# Mutating a minibinder against a Parasutterella antidote protein

A helix-borne phenylalanine, with two methionines nearby, marked a hydrophobic site on the putative addiction module antidote protein from Parasutterella. An 88-residue minibinder met this site with its first two helices and the following loop. All structures and binding effects described here came from computation, not measurement.

Target sequence: MDVDDFIRDDKSAAVFLNEMIRLDSGDGSMVRLAIGNIIKCHNVSEIAKTACVSRASLYSAFNKDGNPSFDMVQKVLAAMGLGIQFVPLENR

Starting binder sequence: MSKEKKEKLLKKLVKILKKLPKEEREFFGAIIFGAVISGKLSEEILQAEINIVKNPEKRKKFIEELAEKIPEKDPKEAAKEFEKLANQ

Folding the sequences together gives this model.
Amino acid sequence: MDVDDFIRDDKSAAVFLNEMIRLDSGDGSMVRLAIGNIIKCHNVSEIAKTACVSRASLYSAFNKDGNPSFDMVQKVLAAMGLGIQFVPLENR
Amino acid sequence: MSKEKKEKLLKKLVKILKKLPKEEREFFGAIIFGAVISGKLSEEILQAEINIVKNPEKRKKFIEELAEKIPEKDPKEAAKEFEKLANQ
């Protein structure tokens, strides 16, 4: 199975997430799907262990209809070497 | 570098997709997700998606054709279809 090295690179993964967030309409669905996409390009079992959640919880949380806690989001991102940074909304 | 070109194309694609109705944004966003999971997020696929989404007629036709072939929003299968288009 070929894994895209673009997404496994921490900088490129961050660029990917930041761009996909811009497509979100405000309900978080694109954000959750983008994170889920990156999880699938990493070792899912290792992320689940590090974040102290089950694999099933990862998949249910990071899809269109998931509702992960903020604590879960932060733990999962940290397990993949990603942090959170706030920027002002740019348009309009 | 290849990564820098992909980032530039991704940013261009997202700028275009942002202007679309929510359902179309999610559809074409899912294609990006499928390409990443399949290990095939290439400059060719990004450029092909840009070309399709810029043209309203191509965009509509592609959505209709892919929706018939693939259960709603399966990213891996969508990425395979875009790969075929990129190779043409």

Each trial mutated the working design, meaning the best binder so far, and was compared with it. Mutations were carried forward only where stated.

## The hydrophobic center and its borders

Trial 1 combined V14->Y and F33->K. Binder V14 had rested against target E19, R22 and L23, and binder F33 against target F16, M20, M30, L33, A34 and N37. The prediction placed the variant far below the working design. No reliable pose emerged. Burying a charge among nonpolar side chains was a likely cost, although the bulky tyrosine may also have interfered.

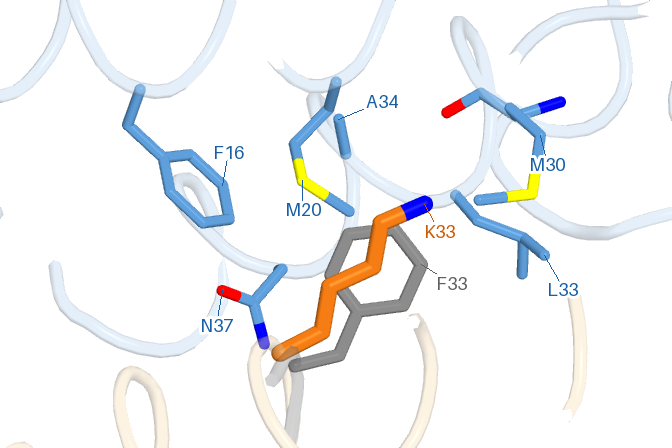
F33->K overlaid on the earlier pose, with the old side chain gray, the new one orange, and target residues including F16, M20 and M30 blue. Each close-up shows one of several predicted models, with close polar atoms joined by dashes; a bond that most other predictions lack is treated as absent in the text.

Trial 2 paired L10->K, at a helix 1 contact with target F16 and E19, with K73->W, in a loop without steady target contact. Predicted affinity worsened sharply. The binder could not be placed with confidence. Lysine might have paired with E19, but plausibly made a poor cover for the F16 ring.

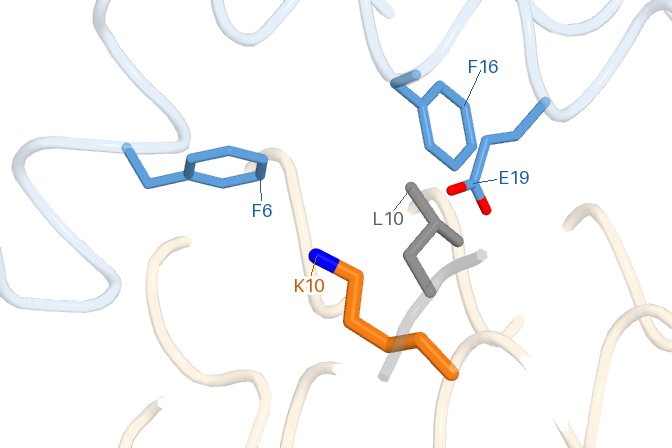
L10->K beside target F6, F16 and E19.

Trial 3 introduced E7->Y and K22->Y. The glutamate had lain against target F6 and V15, and the lysine had formed a salt bridge with target D27. According to the prediction, the binder became much worse at holding the target. Its position was uncertain, so neither crowding by tyrosine nor loss of the salt bridge could be singled out.

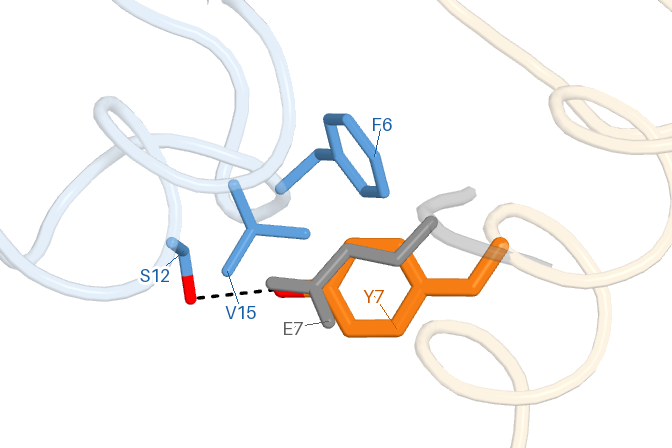
E7->Y beside target F6, S12 and V15.

Trial 4 made two loop mutations, G39->I and K73->F. Only the glycine had approached the target, grazing its D2, V3 and D4. Predicted affinity fell steeply. No dependable complex was found. Glycine permits backbone angles that isoleucine resists, so the loop after helix 2 may have been strained.

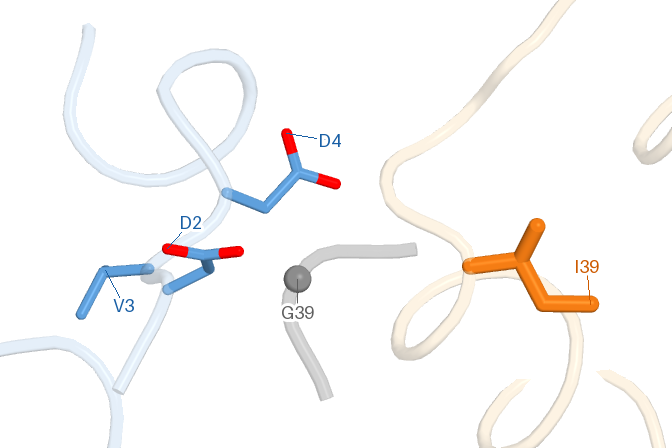
G39->I overlaid on the earlier pose, near target D2, V3 and D4.

Trial 5 evaluated E7->K, V14->A and N51->D. Binder E7 had touched target F6 and V15, binder V14 had touched target E19, R22 and L23, and N51, in binder helix 3, had no regular partner. The result was a far looser binder in the prediction. It lacked a well-defined pose, perhaps because the charge reversal and the smaller alanine together unseated helix 1.

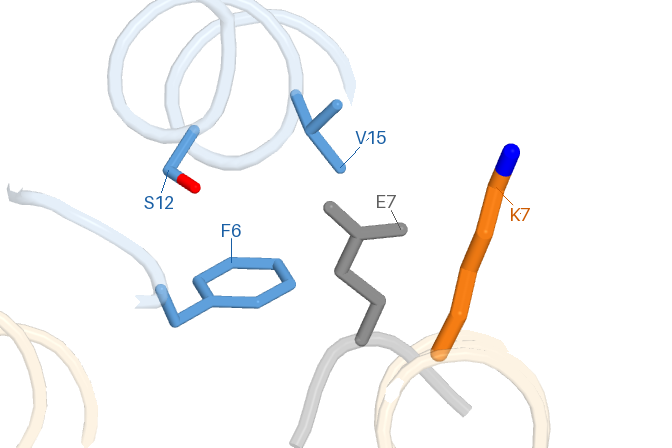
E7->K beside target F6, S12 and V15.

Trial 6 applied E26->R and F33->M to helix 2, where the glutamate had touched target M30 and the phenylalanine had filled the hydrophobic center. This form was predicted to grip about as tightly as the working design. The arginine only skimmed target S29 and M30, while the methionine met target M20, M30, L33, A34 and N37. A flexible nonpolar chain apparently could stand in for the ring.

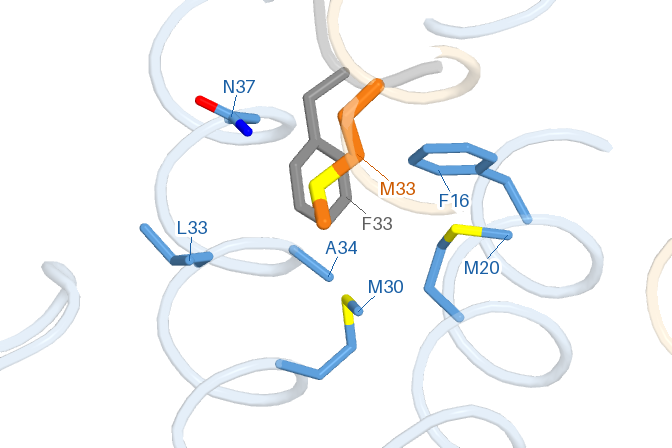
F33->M among target F16, M20, M30, L33, A34 and N37.

Trial 7 joined F33->M, at the same central position, to A35->I, where alanine had no lasting target contact. The calculation placed the pair above the working design, and both were carried forward. Binder M33 lay against target F16, M20, M30, L33 and A34, and binder R25 gained packing against target L23. The isoleucine stayed off the interface but may have supported helix 2 internally. Neither mutation was tested alone.

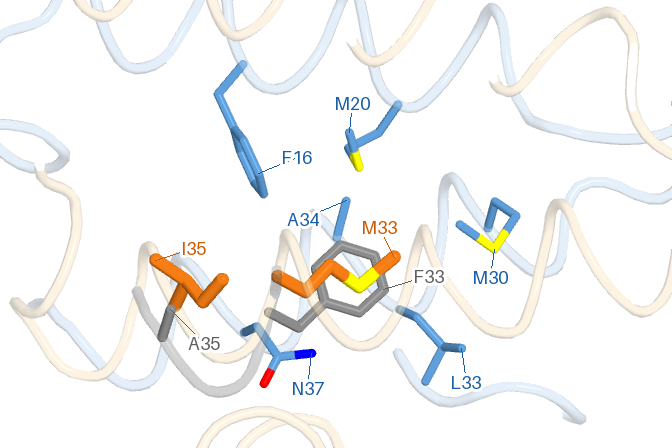
F33->M and A35->I, with target residues including F16, M20 and M30.

## Along the two contacting helices

Trial 8 combined K3->R, E7->H and L41->K. Binder K3 had paired with target D9, the glutamate had touched target F6 and V15 and hydrogen-bonded to S12, and the leucine had leaned on F6. Computed affinity was roughly maintained. Arginine and histidine preserved their predecessors' contacts, probably explaining the tolerance. The new lysine left target F6, which binder L10 now reached, and binder R25 lost its hydrogen bond to the backbone of target L23.

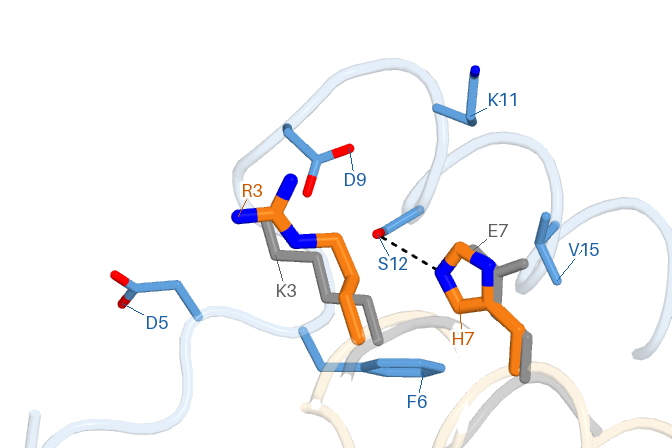
E7->H and K3->R near target F6, D9, S12 and V15.

Trial 9 made G29->A and I37->V in helix 2. The glycine had lain just within reach of target M20, L23 and M30, and the isoleucine had contacted target N37 and C41. By the prediction, the binder held the target about as well as before. Alanine settled against M30 while valine kept only N37, so a small gain may have offset a small loss.

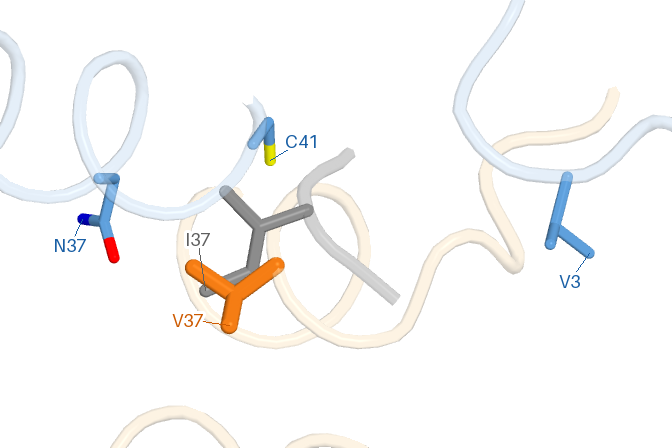
I37->V beside target V3, N37 and C41.

Trial 10 shortened side chains through K6->A, V14->A and M33->S. These had touched, respectively, target F6, the target patch of E19, R22 and L23, and the hydrophobic center. Predicted affinity dropped greatly. Binder A6 still reached F6, but binder A14 lost R22, and the serine offered only a hydrogen bond to target N37. That bond probably could not repay the lost nonpolar packing.

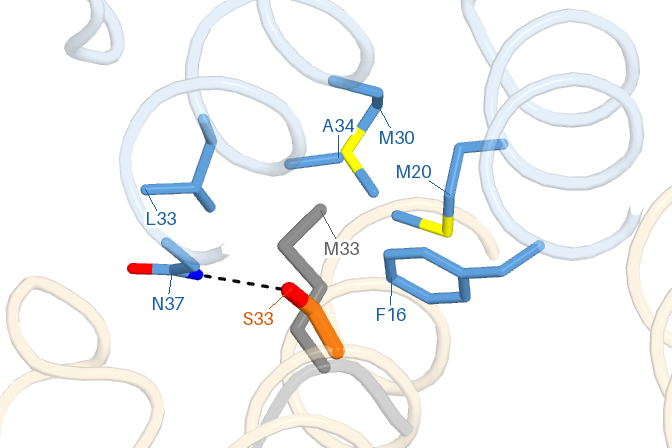
M33->S among target F16, M20, M30, L33, A34 and N37.

Trial 11 evaluated M1->I, at the unengaged amino terminus, and L17->R, where leucine had rested on target L23. The modelled binder was much looser than the working design. Neither new residue engaged the target, and the pose shifted, separating binder I37 from target C41 and binder L41 from target F6. The backbone hydrogen bond from binder R25 also broke. Arginine was probably a poor neighbor for nonpolar L23.

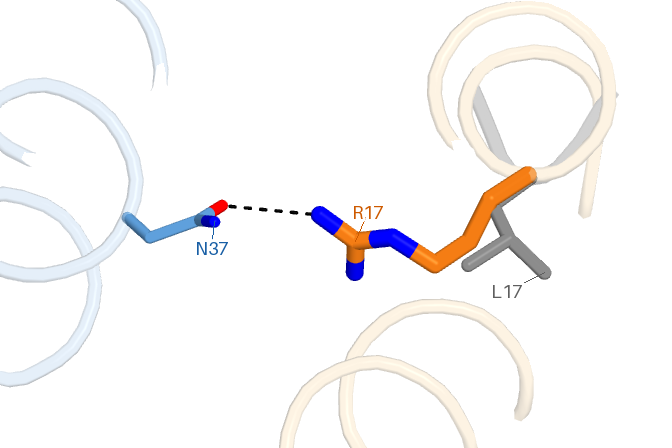
L17->R with target N37, the old binder overlaid on the new pose.

Trial 12 paired M1->V, again at the free terminus, with I37->T, at the contact with target N37 and C41. This form was expected to grip about equally well. Valine made no steady contact, and threonine kept both partners, suggesting that this partly polar edge accepted a small branched side chain bearing a hydroxyl.

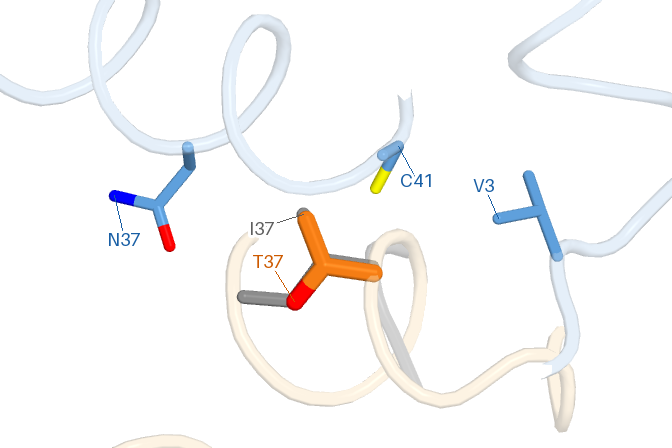
I37->T beside target V3, N37 and C41.

## The polar rim around target R22 and S29

Trial 13 introduced K18->E and A30->I. Binder K18, late in helix 1, had lain against the like-charged target R22, while binder A30 had no consistent partner. The prediction ranked the variant above the working design, which it replaced. The glutamate formed a salt bridge with R22, and the isoleucine brushed target M30 and L33. Turning repulsion into attraction plausibly helped, although the isoleucine may have contributed.

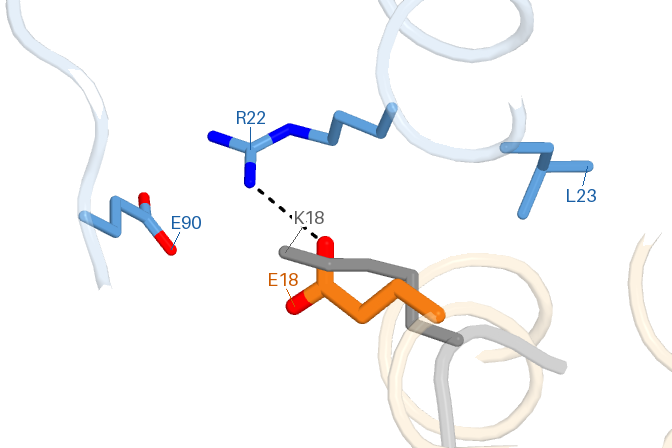
K18->E near target R22, L23 and E90.

Trial 14 combined E18->K, I37->V and A67->G. The glutamate had paired with target R22, the isoleucine had met target N37 and C41, and the helix 4 alanine had lain off the interface. Predicted affinity was essentially unchanged. Valine kept both contacts. Lysine again faced R22 but also formed a salt bridge with target E90, and binder P75 reached target L33. These additions may have compensated, so glutamate did not appear indispensable.

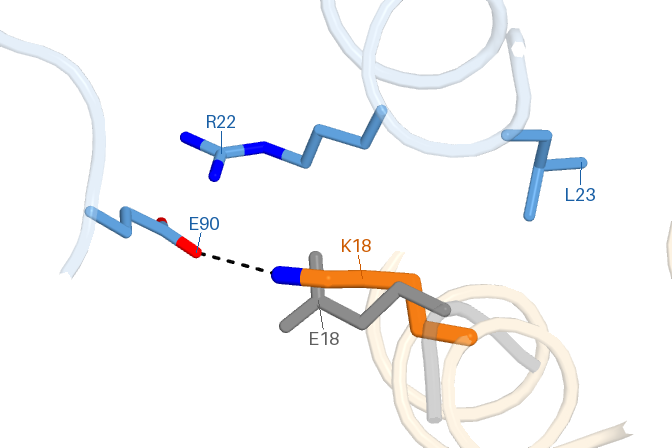
E18->K near target R22, L23 and E90.

Trial 15 made L17->I, E26->R and L41->M. The leucines had touched target L23 and F6, respectively, and the glutamate had touched target M30 and hydrogen-bonded to S25. According to the prediction, the binder became better at holding the target, and all three mutations were kept. Isoleucine and methionine retained the leucines' partners, arginine hydrogen-bonded to target S29, and binder R25 lost a bond to S25. Subtly improved packing was possible, but the contacts did not identify the cause, and E26->R had also appeared in the neutral trial 6.

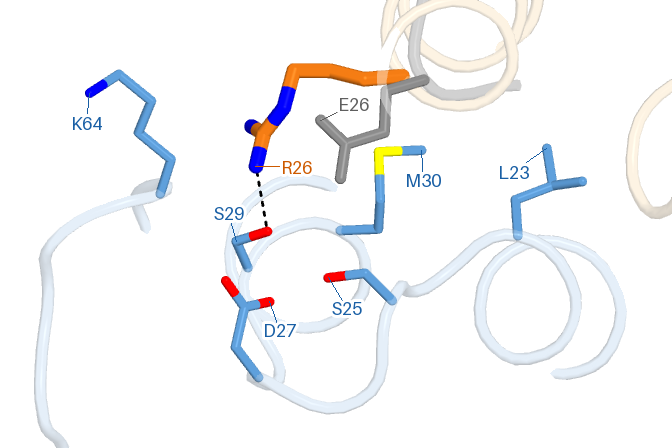
E26->R near target S25, D27, S29 and M30.

## Helix 1 and the surface around target F6

Trial 16 paired V14->K, at the contact with target E19, R22 and L23, with K73->T, in a loop off the interface. Predicted affinity went down sharply. No trustworthy pose remained. Tyrosine, alanine and lysine at binder position 14 had all accompanied large losses, suggesting a need for a compact hydrophobic residue larger than alanine, though none was tested alone.

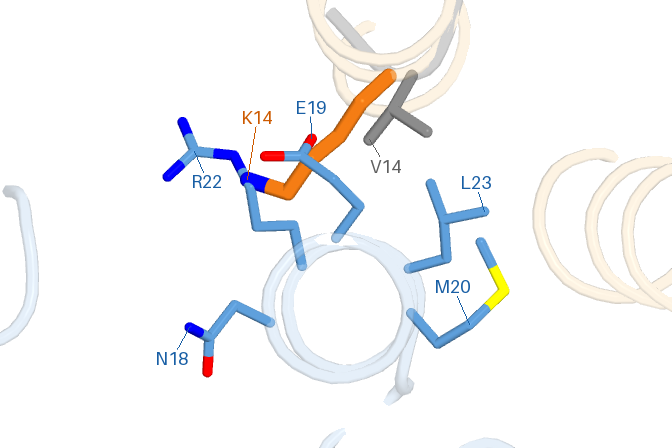
V14->K overlaid on the earlier pose, near target E19, R22 and L23.

Trial 17 evaluated K6->E, E7->K and M33->F. Binder K6 had paired with target D4 and touched F6, binder E7 had engaged target F6, S12 and V15, and the methionine had occupied the center. The computed result was a far looser binder. The new glutamate merely grazed target M1, the new lysine lost V15, and binder K3 parted from target D9. Because phenylalanine still filled the center, as in the starting design, the charge reversals near these aspartates were the likelier cause.

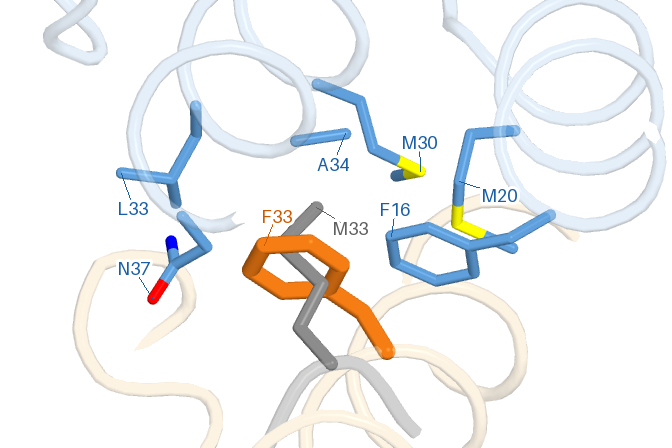
M33->F among target F16, M20, M30, L33, A34 and N37.

Trial 18 introduced I17->Y and M41->Y, replacing residues that had rested on target L23 and F6. This form was predicted to grip less tightly. Binder Y17 made only glancing contact with L23, as did binder Y41 with target D4 and F6. Hydrogen bonds to target S12 and the L23 backbone disappeared, and binder I32 left target M20. The rings were perhaps too bulky for close seating.

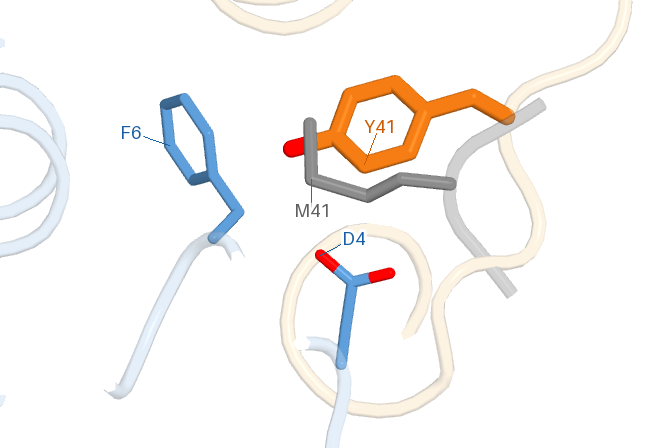
M41->Y beside target D4 and F6.

Trial 19 combined K3->M, at the salt bridge with target D9, and I37->V, beside target N37 and C41. The prediction placed the variant about level with the working design. Valine retained both partners, methionine lay against target D5 and F6, and binder L10 also reached F6. The added packing may have balanced the missing salt bridge.

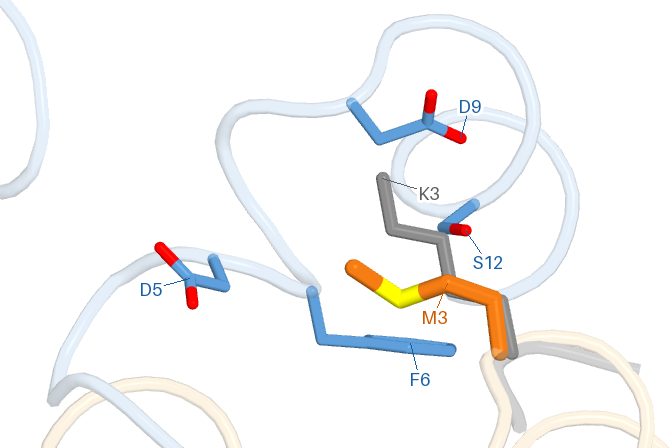
K3->M near target D5, F6, D9 and S12.

## The interface as a whole

The best design came from trial 15 and carried L17->I, K18->E, E26->R, A30->I, F33->M, A35->I and L41->M. Its predicted binding was far better than that of the starting design, and its interface was modelled with confidence.

Final binder sequence: MSKEKKEKLLKKLVKIIEKLPKEERRFFGIIIMGIVISGKMSEEILQAEINIVKNPEKRKKFIEELAEKIPEKDPKEAAKEFEKLANQ

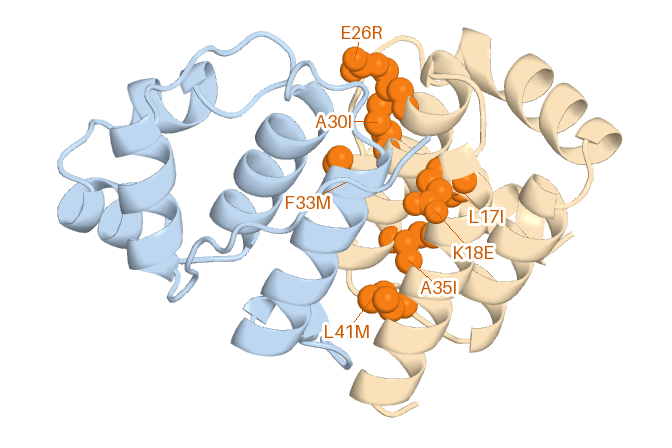
The final complex, with the target pale blue, the binder pale orange, and side chains differing from the start as orange spheres.

Because mutations always came in groups, preferences at single positions remained inferences. The predictions favored a long nonpolar side chain at binder position 33, methionine in the best design, against target F16, M20, M30, L33 and A34. Binder L10, I32 and V36 extended this hydrophobic cover. Valine suited position 14 and isoleucine or leucine position 17, both beside target L23, while methionine or leucine at position 41 reached target F6.

Around this center, the favored design paired binder K3, K6 and E18 with target D9, D4 and R22, respectively. Binder E7, R25 and R26 hydrogen-bonded to target S12, the L23 backbone and S29. Binder positions 3, 18 and 37 tolerated alternatives. The predictions disfavored variants with positive charge at binder positions 10, 14, 17 or 33, very small residues at 14 or 33, reversed charges at 6 and 7, isoleucine in place of G39, or tyrosines along the interface borders.